Mutating a minibinder against a Bifidobacterium 8-oxo-dGTP diphosphatase

A helix-borne methionine sits amid a largely hydrophobic site on the target, 8-oxo-dGTP diphosphatase from Bifidobacterium. All structures are computed, and each binding change is a prediction model's rating of the interface, not a measurement.

Target: MRTNRTKTTSVAGGAILENGLILCAQRGPGRTLEGCWEFPGGKIKLGESPSEALRREIFEELDCTVQVLEPVCTTMYTYPFGRIALCIQLCRLIQGRPQRSEHRALRWLAPKNLPSLNWAPADRPAEAILTAMDQCFANHHHDHQ

Starting binder: MITFDLVAVMKAMAAADGDPKEARELEELRKDPEFRRESEKLDKETRERLKKRGRSLREILSEAFEEFEELVERFKRRQ

Structure prediction before any mutation:
Amino acid sequence: MRTNRTKTTSVAGGAILENGLILCAQRGPGRTLEGCWEFPGGKIKLGESPSEALRREIFEELDCTVQVLEPVCTTMYTYPFGRIALCIQLCRLIQGRPQRSEHRALRWLAPKNLPSLNWAPADRPAEAILTAMDQCFANHHHDHQ
Amino acid sequence: MITFDLVAVMKAMAAADGDPKEARELEELRKDPEFRRESEKLDKETRERLKKRGRSLREILSEAFEEFEELVERFKRRQ
């Protein structure tokens, strides 16, 4: 029911894949959940698709270009500071290399190692999906070089 | 609350790994109404399992992907 006044903010995040590794970004100073890990991205502006928002945010934050692929999942999560709808989309790096600017740290991890990080709660479902899916691929669908 | 589409996720990963044939096969399977109904049922069942306590997110999702693969194989063999 939408009669309460809590507004949900739409956010896009990207699981950027290159050479079997996924880019993980640590939230920096001045942000909520400082020190937690996330898939990089940002708020979706009025009139933007999630893909458009993600490409823009990745370029602004990491100075690289991605091809946005299918969504991984959307997670509705309520934090003390607000409710968000986080759409995580799988991305392929197509130009440039991610440069740290706004994040405290960047890390490339194989999917099996994603659980080693302290993920922001809204990002955890996507992390789990990627880990589970990777295990499934490793067992049954090997088209990797 | 978590929403996802197992077909879309598998298609995206196949495309990212450079296997467009598997991505096309999944897209063709989505045209089959019976396959869509079965896959949507699995998605819904998985979401309900995720709401329950006592089982980890990882365990539930691993089972879902295994069930999804079995569903895909069953429909491919009926061709």

That methionine, Met133, meets binder Val9, Met10 and Met13 from helix 1 and Phe65 from helix 4. Binder Met1 and Thr3 form backbone hydrogen bonds with target Met76 and Thr74, and binder Lys11 makes a salt bridge with target Glu70. Each round mutates the parent, the best design so far.

Round 1, E69T, is predicted to be neutral. In binder helix 4, Glu69 rests against target Cys136, which the shorter threonine hardly reaches. Binder Ala16 meanwhile gains contact with target Leu90. The starting design remains the parent.

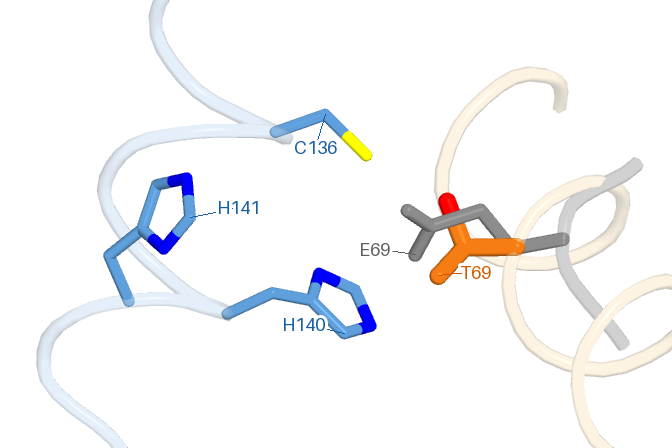
E69T near target Cys136, His140 and His141, with the old side chain gray, the new one orange and target residues blue. These views use one predicted model apiece and draw its polar contacts as dashes; the text counts only contacts that most of the models share.

Round 2 tries A16E+E22R+E69Q, and the modelled interface deteriorates sharply. In the parent, Ala16 grazes target Leu17, Leu69 and Leu90, Glu22 grazes target Phe137, and Glu69 meets target Cys136. The variant cannot be placed reliably. A charge among leucines may be costly, but its effect is not isolated.

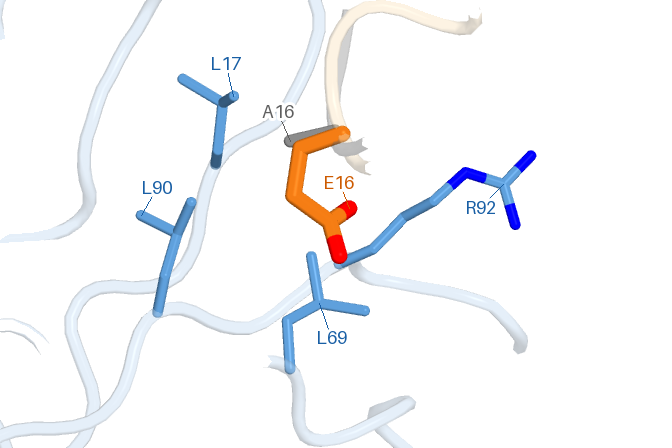
A16E overlaid on the parent's pose, near target Leu17, Leu69, Leu90 and Arg92.

In round 3, A12R is predicted to be strongly deleterious. Ala12, in binder helix 1, lies against target Glu70, while the arginine variant has no dependable pose. Although the charges are complementary, there is probably too little room for so long a side chain.

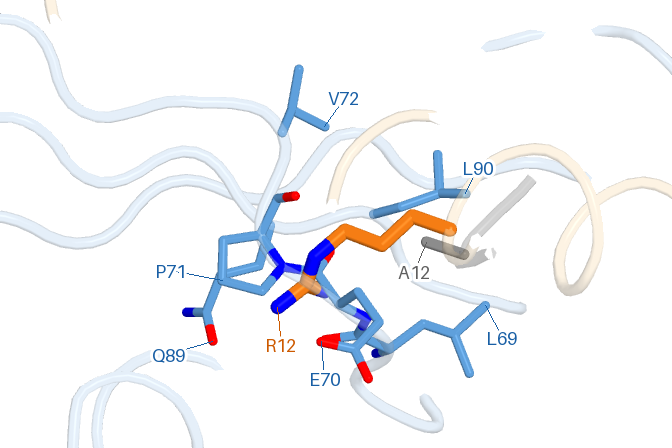
A12R overlaid on the parent's pose, near target Leu69, Glu70, Val72 and Leu90.

Round 4, I2F+A8H+V9S, is predicted to be deleterious. The parent's Ile2 contacts target Pro125, Ala8 skims target Glu70, and Val9 sits against target Val72 and Met133. The variant's placement is uncertain. Polar serine may suit that greasy patch poorly, though either other mutation could contribute.

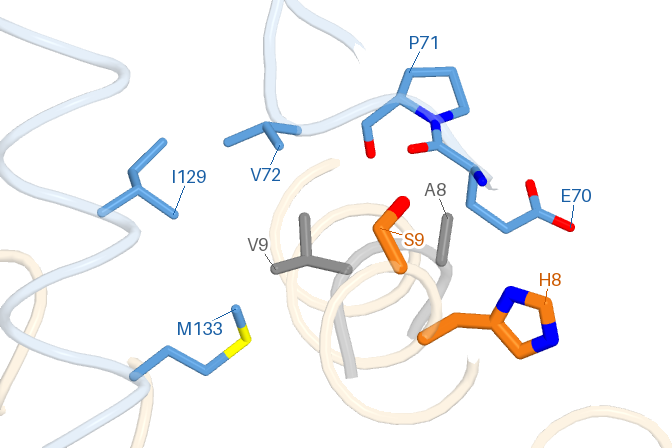
V9S and A8H overlaid on the parent's pose, near target Glu70, Val72 and Met133.

With A12G in round 5, the modelled interface improves greatly. Where alanine presses on target Glu70, glycine only brushes Leu69, Glu70 and Leu90. Glycine usually costs helix stability, but losing the methyl group plausibly lets helix 1 settle better against the target's strands. This variant becomes the parent.

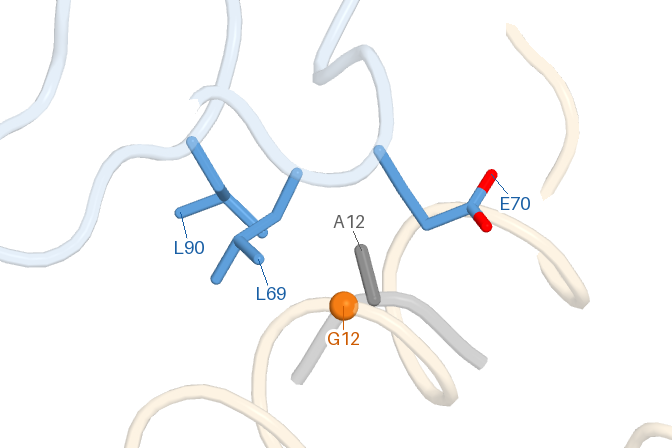
A12G beside target Leu69, Glu70 and Leu90.

Round 6 makes A16W, and the modelled interface deteriorates. Tryptophan keeps alanine's contact with target Leu17 and adds Gly20, while binder Ala8 and Glu22 gain target Pro71 and Phe137, respectively. However, binder Ala15 loses its backbone hydrogen bond to target Arg92, and binder Arg58 its salt bridge to target Glu127. These polar losses may outweigh the added packing.

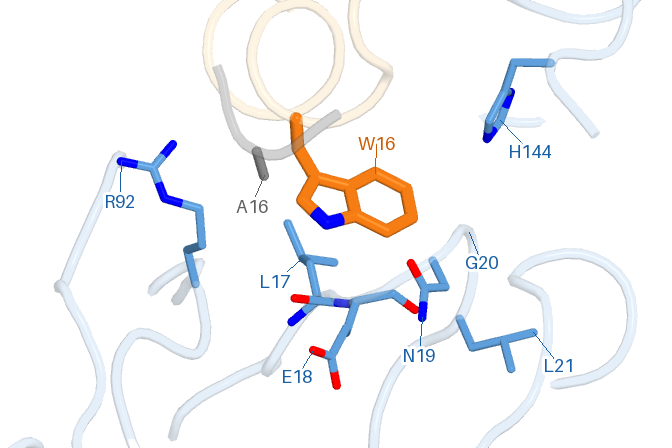
A16W near target Leu17, Gly20 and Arg92.

Round 7, I2F+A8K+L57M, is predicted to be highly deleterious. The original residues contact target Pro125, Glu70 and Ala128, respectively, and no trustworthy pose shows what replaces those contacts. I2F also appears in round 4, which makes it suspect without establishing blame.

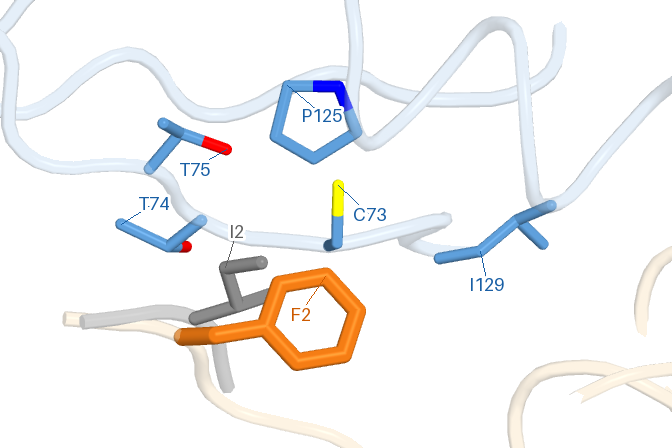
I2F near target Cys73, Thr75, Pro125 and Ile129.

E69F in round 8 leaves the modelled interface about level. Like the parent's glutamate, phenylalanine lies against target Cys136 and His140. Binder Glu66 gains hydrogen bonds to target Asn139 and His140, to no evident advantage, and the parent stays.

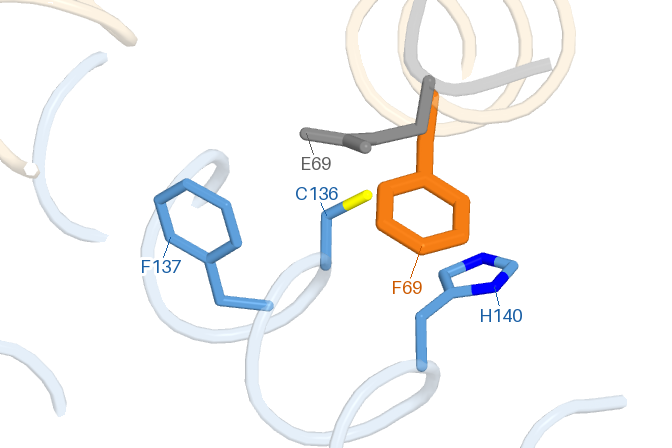
E69F beside target Cys136, Phe137 and His140.

In round 9, G12I makes the modelled interface deteriorate severely. Glycine's light contact with target Leu69, Glu70 and Leu90 gives way to an unresolved pose. Alanine, arginine and isoleucine all fare worse than glycine, suggesting that a side chain here obstructs the helix's approach.

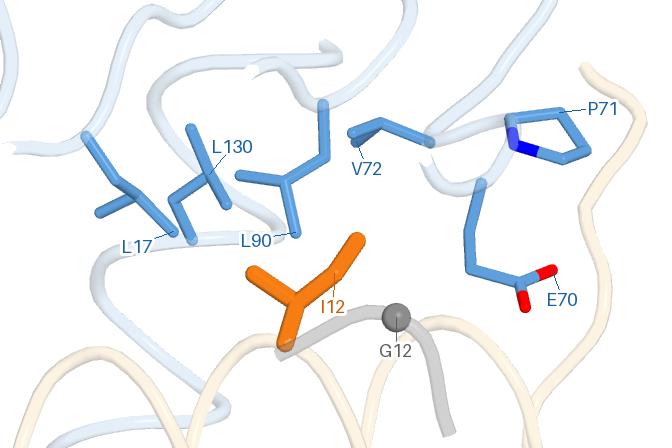
G12I near target Glu70, Val72 and Leu90.

Round 10, D17P+L57H+L61P, is predicted to be strongly deleterious. In the parent, Asp17 skims target Leu17, Leu57 meets target Ala128, and Leu61 covers target Ala128 and Ile129. The variant has no reliable placement. Proline lacks the amide hydrogen that helices use, so distortion of either helix is plausible.

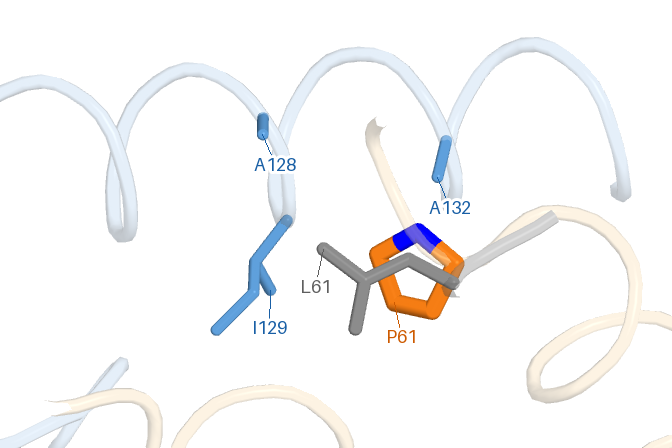
L61P overlaid on the parent's pose, near target Ala128, Ile129 and Ala132.

Round 11 combines T3I+M13A+E69R, and the modelled interface deteriorates greatly. The parent's Thr3 pairs with target Thr74 through the backbone, Met13 covers target Met133, and Glu69 meets target Cys136 and His140. Trimming Met13 may remove useful hydrophobic contact, but the pose is uncertain and the mutations are confounded.

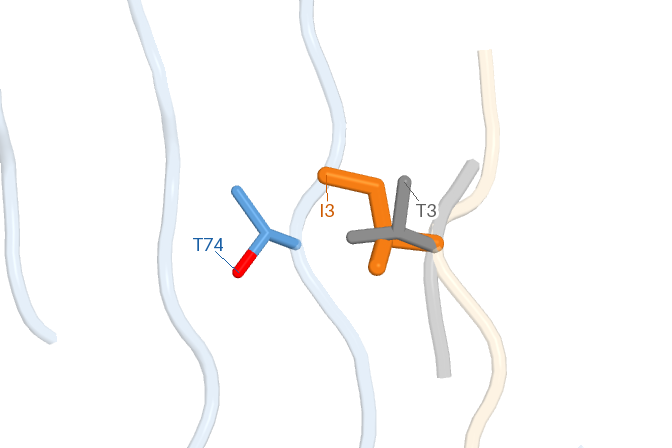
T3I beside target Thr74.

For E69D in round 12, the prediction is neutral. The shorter aspartate draws back to the fringe of target Cys136 and His140, while binder Ala8 gains target Pro71. Close packing at position 69 appears dispensable, and the mutation is not kept.

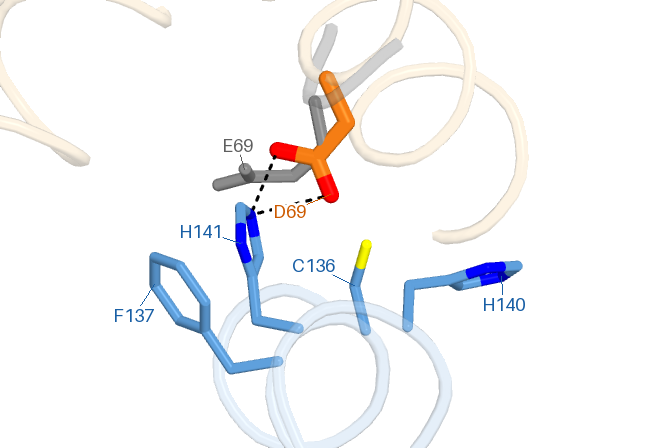
E69D near target Cys136, Phe137, His140 and His141.

Round 13, V9I, leaves the modelled interface essentially unchanged. Both side chains reach from helix 1 to target Val72, Ile129 and Met133. The patch seems to accept an extra carbon without rewarding it, and the parent retains Val9.

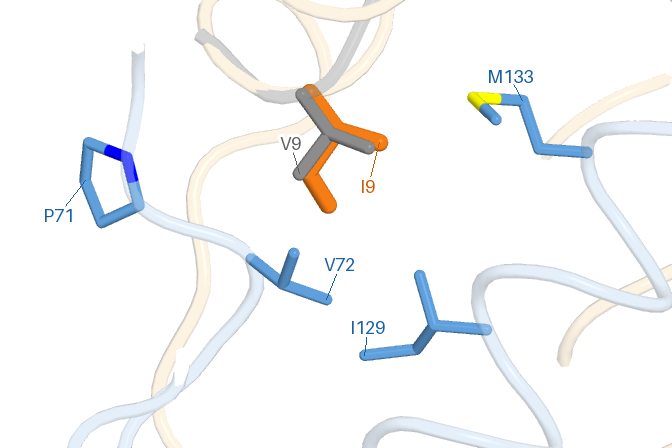
V9I among target Val72, Ile129 and Met133.

In round 14, L57F is predicted to be beneficial. This helix 4 position shifts its contact from target Ala128 to Pro125. Aromatic rings often stack well against proline, which may explain the gain. L57F joins A12G in the parent.

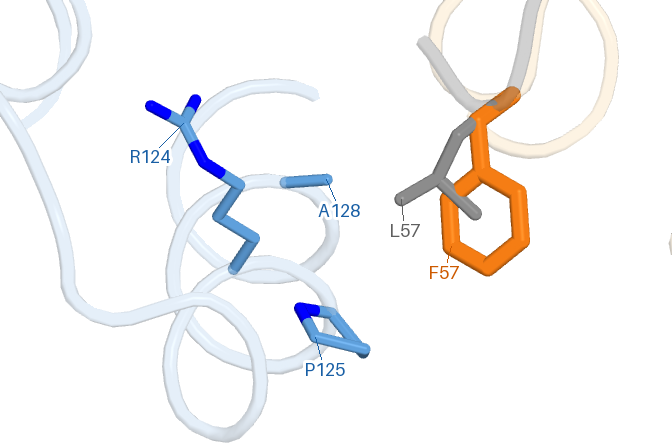
L57F near target Arg124, Pro125 and Ala128.

With F4L+A8H+E69N in round 15, the modelled interface deteriorates steeply. The parent's loop residue Phe4 bridges target Cys73 and Ile129, Ala8 contacts target Glu70 and Pro71, and Glu69 meets target Cys136. The new contacts cannot be read with confidence. Losing the ring or crowding position 8 could be responsible.

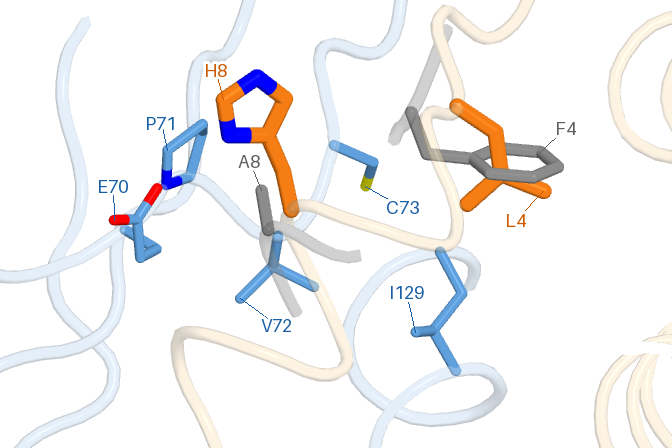
F4L and A8H near target Glu70, Pro71, Cys73 and Ile129.

Round 16, I2V, is predicted to be deleterious. In the binder's strand, valine keeps isoleucine's contact with target Pro125 and adds Cys73. The contacts do not explain why the smaller residue fares worse.

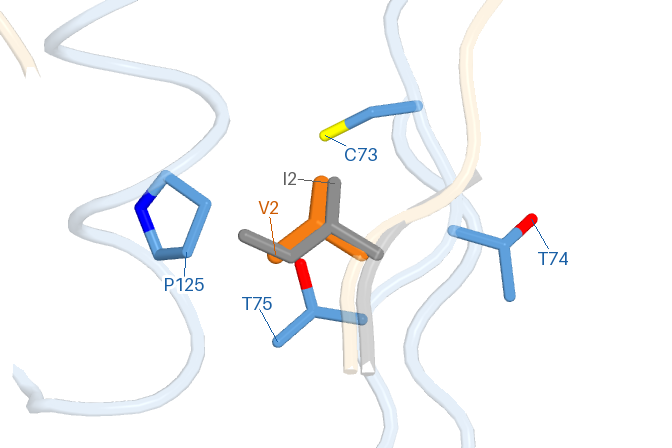
I2V near target Cys73, Thr75 and Pro125.

Round 17 tries F4W+A8V+G12I, which is predicted to be highly deleterious. It enlarges binder residues facing target Cys73 and Ile129, Glu70 and Pro71, and Leu69 and Leu90, and no credible pose emerges. G12I alone is very damaging in round 9 and may suffice here.

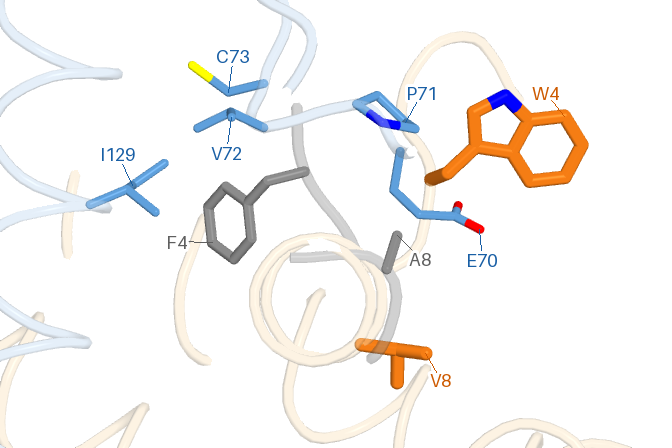
F4W and A8V overlaid on the parent's pose, near target Glu70, Pro71, Cys73 and Ile129.

Round 18 tries M13Y+D17L+E69T, and the modelled interface improves greatly. Binder Tyr13 keeps methionine's contacts with target Leu17 and Met133, adds Leu90, Asp134 and Phe137, and hydrogen bonds to Asp134. Where aspartate only skims the target's Leu17, the binder's new Leu17 lies against both it and Phe137. Binder Met10 also gains target Phe137, and position 69 trades target Cys136 for His140. E69T is neutral on an earlier parent, so the extended hydrophobic cluster is the likelier cause, though the shares of M13Y and D17L are unknown. All three mutations are kept.

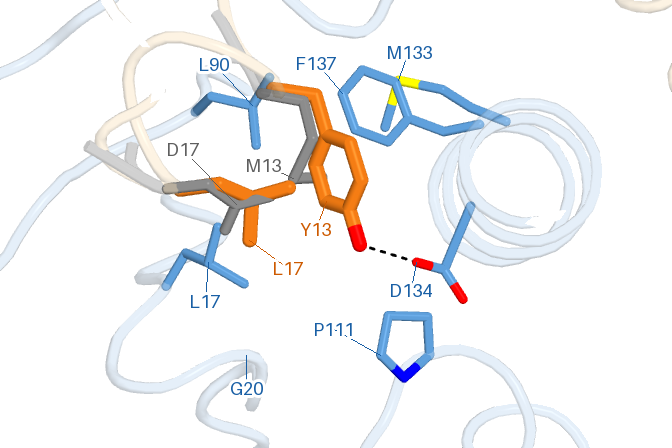
M13Y and D17L near target Leu17, Leu90, Met133, Asp134 and Phe137.

The best design overall is A12G+M13Y+D17L+L57F+E69T, whose interface is confidently modelled and predicted to be far better than the starting one.

Final binder: MITFDLVAVMKGYAAALGDPKEARELEELRKDPEFRRESEKLDKETRERLKKRGRSFREILSEAFEEFTELVERFKRRQ

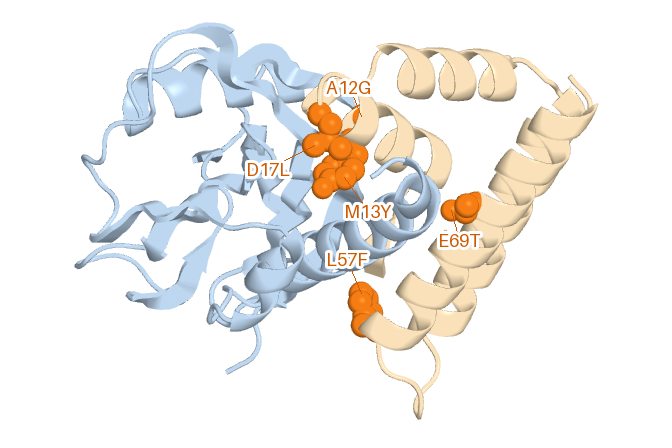
The final complex, with the target pale blue, the binder pale orange and side chains that differ from the start as orange spheres.

The predictions favor a binder that pairs a short strand with target Thr74 and Met76 and lays two helices over the surface around Met133. On binder helix 1, they favor glycine at 12, valine or isoleucine at 9, and tyrosine at 13 together with leucine at 17, covering target Leu17 and Phe137 and hydrogen bonding to Asp134. Against target Pro125, they prefer isoleucine to valine at binder position 2 and phenylalanine to leucine at 57.

Binder Phe4, Met10, Leu61 and Phe65 complete the hydrophobic face, and Lys11 and Arg30 form salt bridges with target Glu70, though none is tested alone. Binder position 69 tolerates acidic, polar and aromatic residues. The predictions argue against a side chain at 12 and tryptophan at 16. Less certainly, since the evidence comes from combined mutations, they also disfavor prolines in the helices, larger residues at 8, and serine or glutamate facing the hydrophobic patches.